An arginine on a strand of the target, a DUF2188 domain-containing protein from Phenylobacterium, lay where the two chains of an antibody Fv met. Heavy-chain leucines rested against it, and a light-chain glutamate paired with its charge. All structures and effects on binding here were computed rather than measured, with each verdict resting on how a structure prediction model rated the interface.

Target sequence: MRTIEIVPAEGGWMVRSDAVENDLFFKSGASAESAAIRLAQGLADAGEHSDVQIYLRDGSLARRFTVPSIKRLEDVMALEMA

Starting Fv: VH: EVQLQQSGPELVQPGASVKISCKTSGYPATDFSMHWVKQSHGKSLEWIGGIDFYDGKASYKQSFKDKATLTVDKSSSTAYMELNSLTSEDSAVYYCATLQLLYWGQGTLVTVSA VL: DILLTQSPAILSVSPGERVSFSCRASQSVGNSLHWFQQRINGSPRLLIEYVPNSNSGIPSRFSGSGSGTDFTLTINSVESEDIADYYCQQSKEKPKTFGSGTKLEIK

The predicted pose of the binder on its target:
Amino acid sequence: MRTIEIVPAEGGWMVRSDAVENDLFFKSGASAESAAIRLAQGLADAGEHSDVQIYLRDGSLARRFTVPSIKRLEDVMALEMA
Amino acid sequence: EVQLQQSGPELVQPGASVKISCKTSGYPATDFSMHWVKQSHGKSLEWIGGIDFYDGKASYKQSFKDKATLTVDKSSSTAYMELNSLTSEDSAVYYCATLQLLYWGQGTLVTVSA
Amino acid sequence: DILLTQSPAILSVSPGERVSFSCRASQSVGNSLHWFQQRINGSPRLLIEYVPNSNSGIPSRFSGSGSGTDFTLTINSVESEDIADYYCQQSKEKPKTFGSGTKLEIK
Repeated sequence: MRTIEIVPAEGGWMVRSDAVENDLFFKSGASAESAAIRLAQGLADAGEHSDVQIYLRDGSLARRFTVPSIKRLEDVMALEMA
Repeated sequence: EVQLQQSGPELVQPGASVKISCKTSGYPATDFSMHWVKQSHGKSLEWIGGIDFYDGKASYKQSFKDKATLTVDKSSSTAYMELNSLTSEDSAVYYCATLQLLYWGQGTLVTVSA
Repeated sequence: DILLTQSPAILSVSPGERVSFSCRASQSVGNSLHWFQQRINGSPRLLIEYVPNSNSGIPSRFSGSGSGTDFTLTINSVESEDIADYYCQQSKEKPKTFGSGTKLEIK
């Protein structure tokens, strides 16, 4: 399970994740939102779950949701044969 | 808590324009995208477009590019949708929604009648 | 545009019955499929996001399953408050699209 956080920062928004080397800065929350979702979808394609957390400027948690991994066909067939 | 309050119902004539407002409560909600959705009577939901509050850049479903204009006013925490050249096919309830469609406004009924 | 086809258009069941709603996508949406409830005169309410995850505060009787193109929303014991329209929605690609909906009626 990877984490992806959208947090307020001076002059903008930060996307933080244990799946990236450096925090990503965005001027708009909408851009940060898009980037976080693209990262989560990319991780899902790579077989990893992501926990996405979106914080408001007052520090409160506005949203938290999981983007599940996309199971490959071979993984699904292995589960069905087990 | 994030709340979206839309302007009241509109009864308008064909060919007119209408501007629907969506005011957010809770300061940080205006830092994210606002989406607009159409629901015709007895019909499914149809995404119209979305707008970034920071730079005012909007994206639209192709069928709405000549019908809808999305704008925002950051100082009042309000998003707007203007519908032009109204016909009876534009009669619907229109919703605003934000934070990946988690929070929805109460809807605005637009009725186009001669 | 990704077409979402819901079937059937109307489900009519008795209280306590198990009911399933079908949603089929015209191309794979992975797990980027969501389910909404809309009661009469109400706004859409997010039930399931990124199948199979339930949104916060959603009763445990609701569950989502599937991936790719074939998805199911299930209510394992229908209650009278579940009378509503149910929509699937995909967010894999723009434009976001919704299914045509399934109306749940209680006998």

Heavy- and light-chain residues carry the prefixes H: and L:, target residues carry none, and numbering runs sequentially along each chain. Each mutant was made from and compared with the reference, the best design so far, initially the starting Fv.

## Mutant 1: L:Lys96

Changing L:lysine 96 to leucine was predicted to leave binding about the same, and was not kept. Neither side chain at this CDR-L3 position made lasting contact with the target. Elsewhere, H:Asp31 lost its salt bridge to Arg57 at no apparent cost.

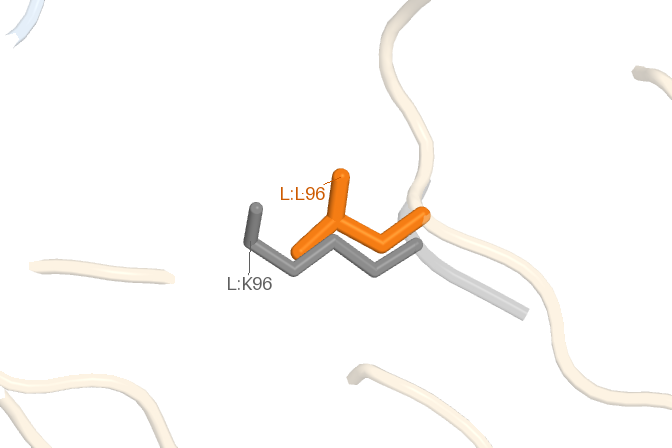
L:lysine 96 (gray) to leucine (orange), with no target residue, otherwise shown in blue, near enough to draw. In every panel, a dashed line is a polar contact in that particular model; the text follows the consensus of the predictions, so the two can differ.

## Mutant 2: H:Phe32

The substitution of H:phenylalanine 32 to histidine was predicted to impair binding, so the reference stood. In CDR-H1, phenylalanine had nestled against Trp13, Gly29, Glu33 and Ile54. Histidine kept only Glu33, adding a hydrogen bond to it, while H:Leu99 stopped packing against Arg63. The polar ring probably could not replace the hydrophobic contact with Trp13 and Ile54.

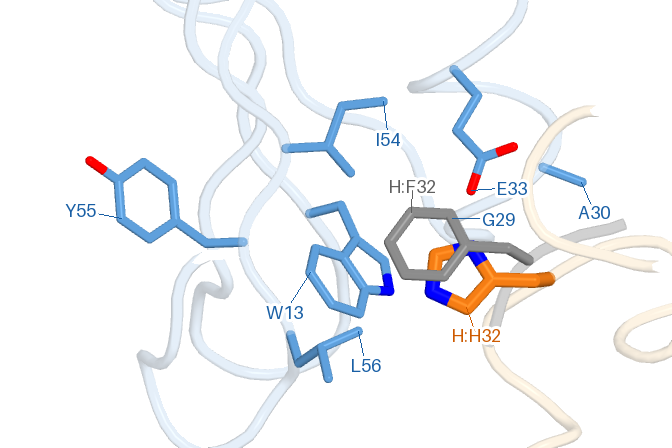
H:phenylalanine 32 to histidine, among Trp13, Gly29, Glu33 and Ile54.

## Mutant 3: L:Pro52

Predicted binding hardly moved on changing L:proline 52 to serine, and the reference kept proline. Its ring in CDR-L2 had leaned on Pro68, whereas serine found no stable partner, suggesting that this contact contributed little.

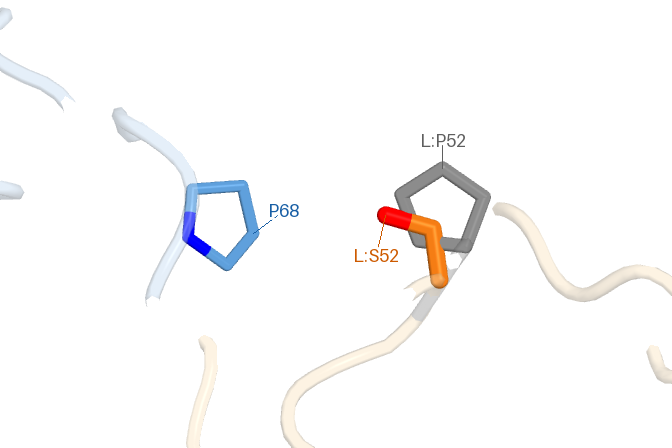
L:proline 52 to serine, beside Pro68.

## Mutant 4: L:Gly30

Taking L:glycine 30 to serine was predicted to be neutral and was not adopted. This CDR-L1 position grazed Ile70 before, and both Ile70 and Asp45 afterwards. A new salt bridge from L:Lys92 to Asp45 brought no evident benefit.

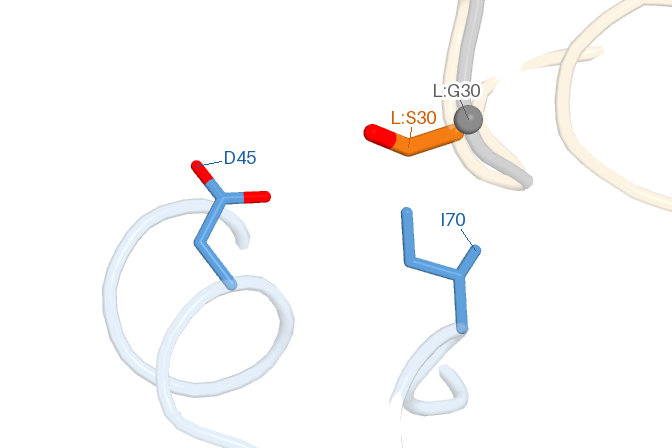
L:glycine 30 to serine, near Asp45 and Ile70.

## Mutant 5: L:Asn31

Shortening L:asparagine 31 to alanine made little difference to predicted binding, so asparagine stayed in CDR-L1. Alanine still touched Pro68 but gave up the hydrogen bond to the Ser69 backbone, and the H:Asp31 bridge to Arg57 also went. New links from L:Ser91 to Gln41 and L:Lys92 to Asp45 may have compensated.

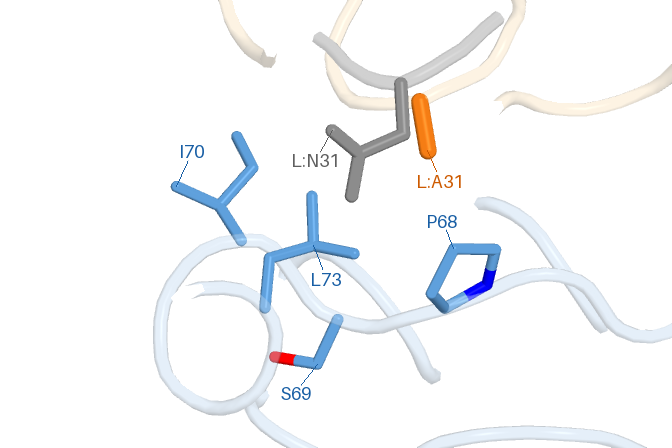
L:asparagine 31 to alanine, with Pro68, Ser69 and Ile70.

## Mutant 6: H:Tyr103

No appreciable change in binding was predicted for H:tyrosine 103 to methionine, which was set aside. The CDR-H3 tyrosine had only brushed Ala62, so there was apparently little to lose when methionine made no persistent contact.

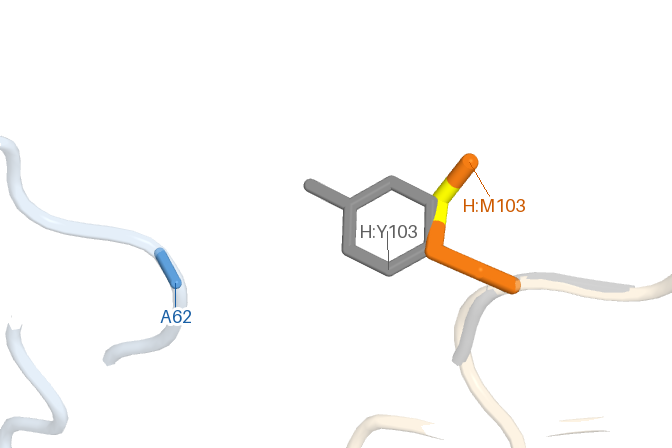
H:tyrosine 103 to methionine, near Ala62.

## Mutant 7: L:Asn31

Enlarging L:asparagine 31 to tryptophan was predicted to impair binding, and the mutant was dropped. The indole lay against Pro68 and Ile70 without bonding to Ser69. Alanine had shed that bond harmlessly, so bulk was the likelier cause: L:Ser32 also lost its hydrogen bond to Gln41, and H:Leu99 its packing against Arg63.

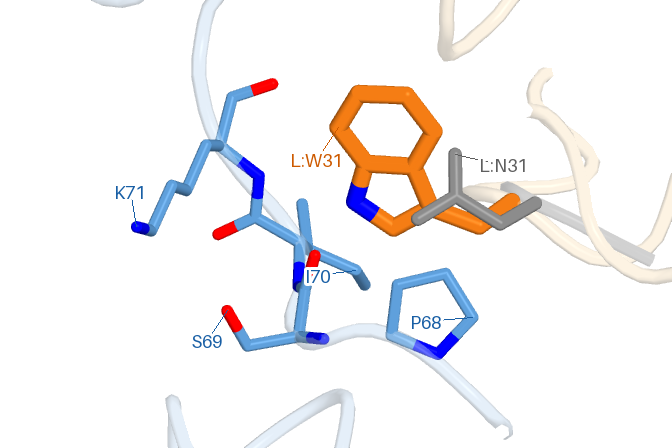
L:asparagine 31 to tryptophan, alongside Pro68, Ser69, Ile70 and Lys71.

## Mutant 8: H:Tyr54

With H:tyrosine 54 changed to glutamate, predicted binding held level and the reference remained. The CDR-H2 ring had covered Lys27 and Ser28. Glutamate reached only Ser28 and formed no salt bridge with the lysine, a reminder that nearby opposite charges need not pair.

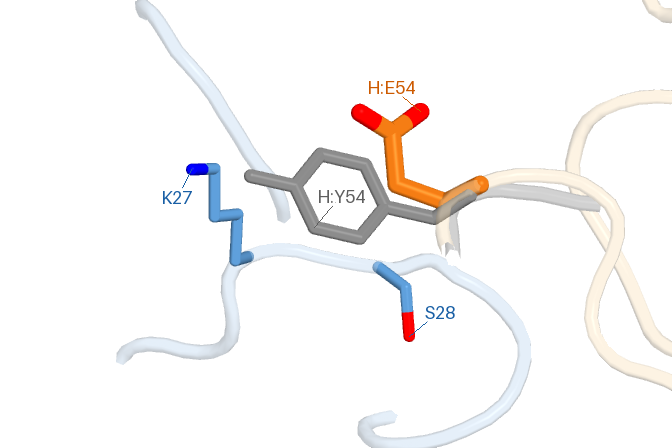
H:tyrosine 54 to glutamate, next to Lys27 and Ser28.

## Mutant 9: H:Leu102

Trimming H:leucine 102 to alanine was predicted to improve binding, and this mutant became the reference. Both side chains contacted Arg63, but with alanine the neighbouring H:Tyr103 gained a hydrogen bond to the Ala62 backbone. The smaller residue may have let CDR-H3 settle better against the strand.

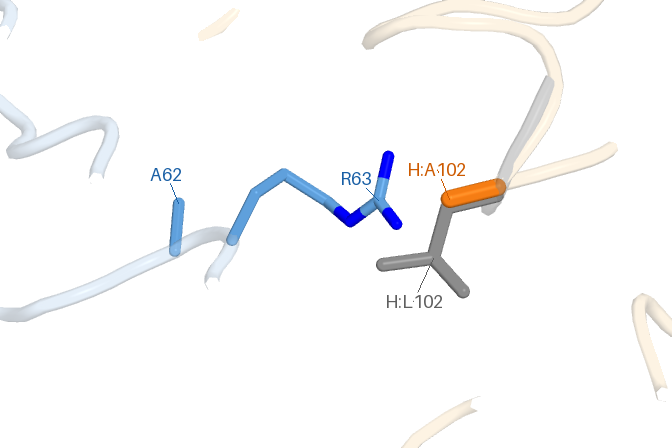
H:leucine 102 to alanine, with Ala62 and Arg63.

## Mutant 10: H:Asp52

Converting H:aspartate 52 to asparagine was predicted to impair binding and was not carried forward. Either residue in CDR-H2 hydrogen-bonded to Ser28 and sat against Ala30, so the contacts did not explain the result. One possibility is that negative charge suited the start of the helix around Ala30, since helix amino termini carry partial positive charge.

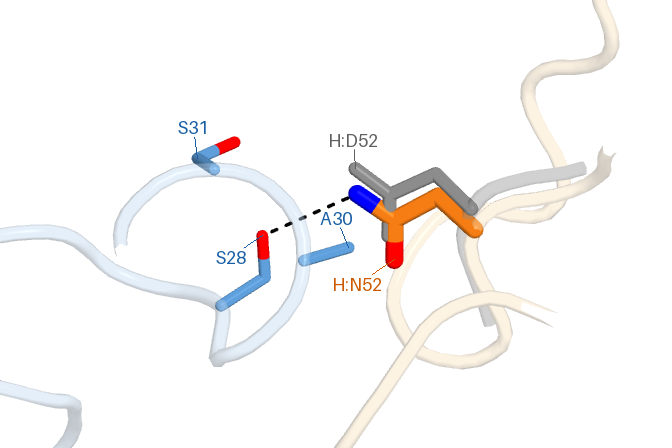
H:aspartate 52 to asparagine, by Ser28, Ala30 and Ser31.

## Mutant 11: L:Pro52

Tried with H:Ala102 in place, L:proline 52 to serine was predicted to improve binding and joined the reference. Proline now only skimmed Pro68, and serine again had no regular partner. Hydrogen bonds appeared elsewhere, from H:Asp31 to Trp13, H:Gln100 to Arg63 and L:Asn31 to Gln41, although H:Gln100 left Ile37. The benefit was probably indirect and dependent on background, since the same substitution had earlier been neutral.

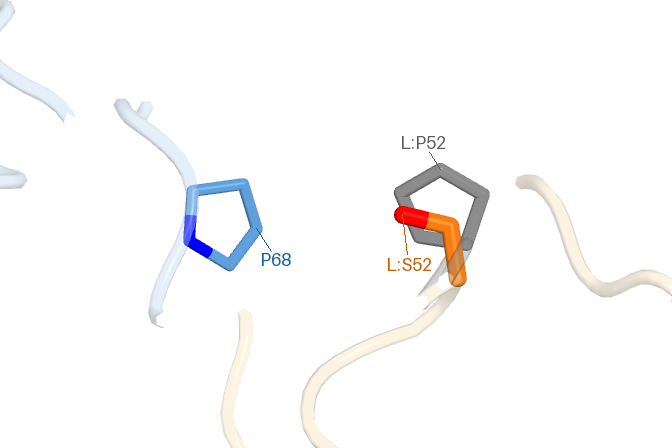
L:proline 52 to serine, shown with Pro68.

## Mutant 12: L:Tyr50

Cutting L:tyrosine 50 to alanine was predicted to impair binding severely, so tyrosine was retained. Its ring in CDR-L2 had spread across Phe65, Val67 and Pro68, whereas alanine scarcely reached Thr66, Val67 and Pro68. The recent hydrogen bonds to Trp13 and Gln41 vanished too, as did the H:Leu99 contact with Ile54. Covering this hydrophobic patch probably helped seat both chains.

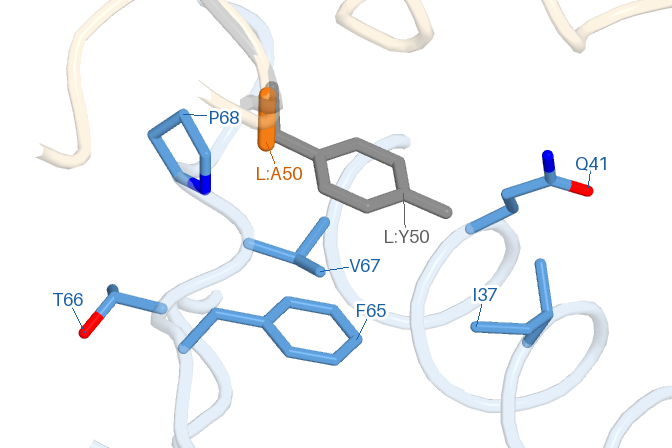
L:tyrosine 50 to alanine, facing Phe65, Thr66, Val67 and Pro68.

## Mutant 13: H:Asp52

On the updated reference, H:aspartate 52 to asparagine was predicted to impair binding greatly and was again discarded. Asparagine stayed against Ala30 but this time lost the hydrogen bond to Ser28, while H:Asp31 lost its bond to Trp13. Both attempts pointed to a preference for the carboxylate over a similarly shaped amide.

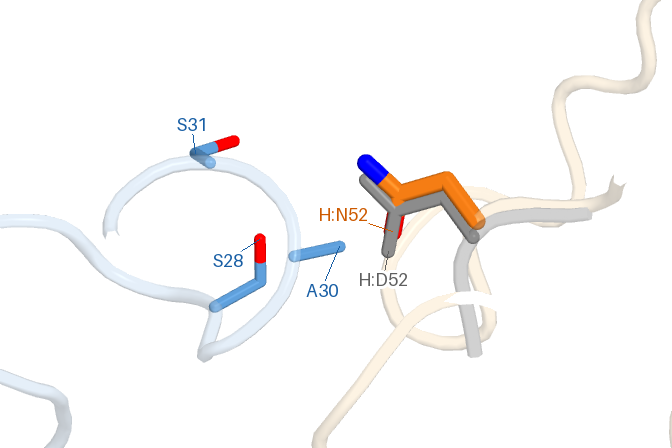
H:aspartate 52 to asparagine, with Ser28, Ala30 and Ser31.

## Mutant 14: L:Asn53

Changing L:asparagine 53 to serine was predicted to improve binding, giving a new reference. Both CDR-L2 residues touched Thr66 and hydrogen-bonded to its backbone. The contacts therefore left the gain unexplained, though the shorter side chain may have fitted more comfortably.

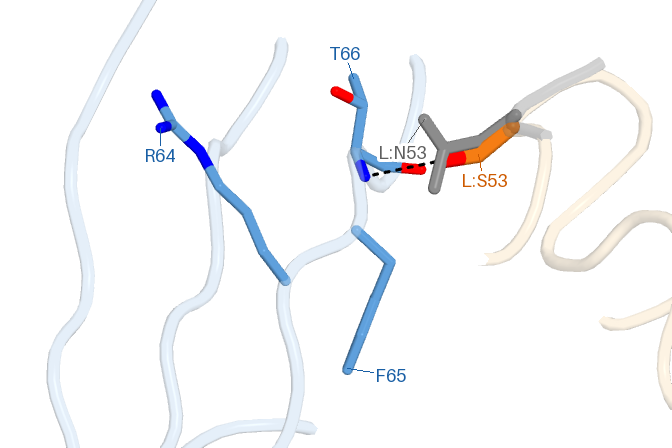
L:asparagine 53 to serine, beside Arg64, Phe65 and Thr66.

## Mutant 15: L:Glu49

Binding was predicted to be essentially unaffected by L:glutamate 49 to aspartate, and glutamate stayed. The shorter acid at this framework position preserved the salt bridge to Arg63 and the contact with Phe65. H:Gln100 lost its hydrogen bond to Arg63 without a noticeable penalty.

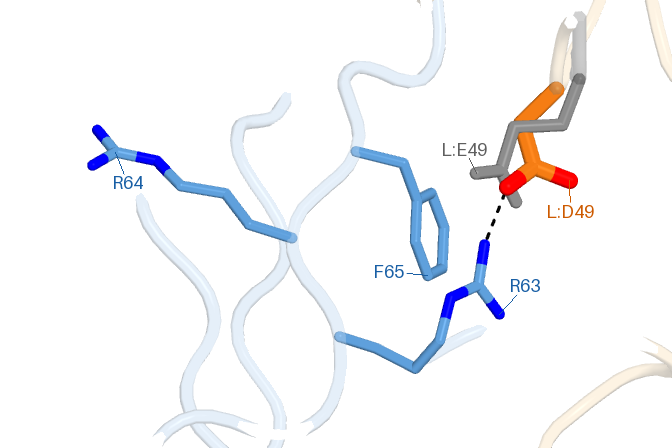
L:glutamate 49 to aspartate, near Arg63, Arg64 and Phe65.

## What the predictions favored

The best design combined H:leucine 102 to alanine, L:proline 52 to serine and L:asparagine 53 to serine. Together they were predicted to improve binding greatly over the start, with a confidently modelled interface.

Final Fv: VH: EVQLQQSGPELVQPGASVKISCKTSGYPATDFSMHWVKQSHGKSLEWIGGIDFYDGKASYKQSFKDKATLTVDKSSSTAYMELNSLTSEDSAVYYCATLQLAYWGQGTLVTVSA VL: DILLTQSPAILSVSPGERVSFSCRASQSVGNSLHWFQQRINGSPRLLIEYVSSSNSGIPSRFSGSGSGTDFTLTINSVESEDIADYYCQQSKEKPKTFGSGTKLEIK

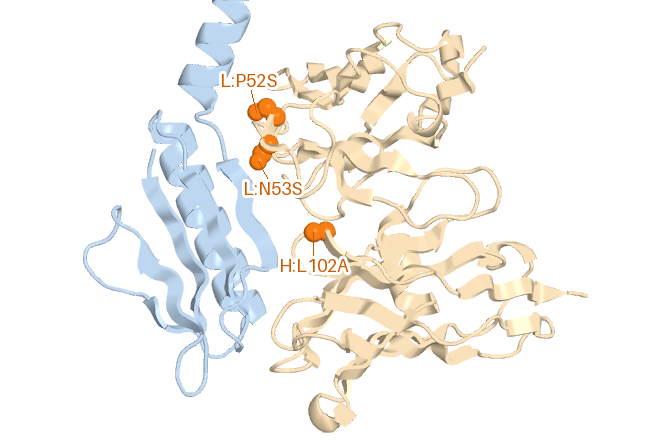
The final complex, with the target pale blue, the binder pale orange, and H:Ala102, L:Ser52 and L:Ser53 as orange spheres.

The predictions favored aromatic cover for the target's hydrophobic patches, with H:Phe32 against Trp13 and Ile54 and L:Tyr50 against Phe65 and Val67, plus the carboxylate of H:Asp52 beside Ser28. Around Arg63, they preferred a small side chain at H:102 and accepted either acid at L:49. H:Asp31, H:Leu99 and H:Gln100 also made extensive contacts but were never varied. Serine suited L:53 and, once H:Ala102 was present, L:52.

The changes to avoid, by these predictions, were a polar ring at H:32, loss of the ring at L:50, a neutral amide at H:52 and a bulky side chain at L:31.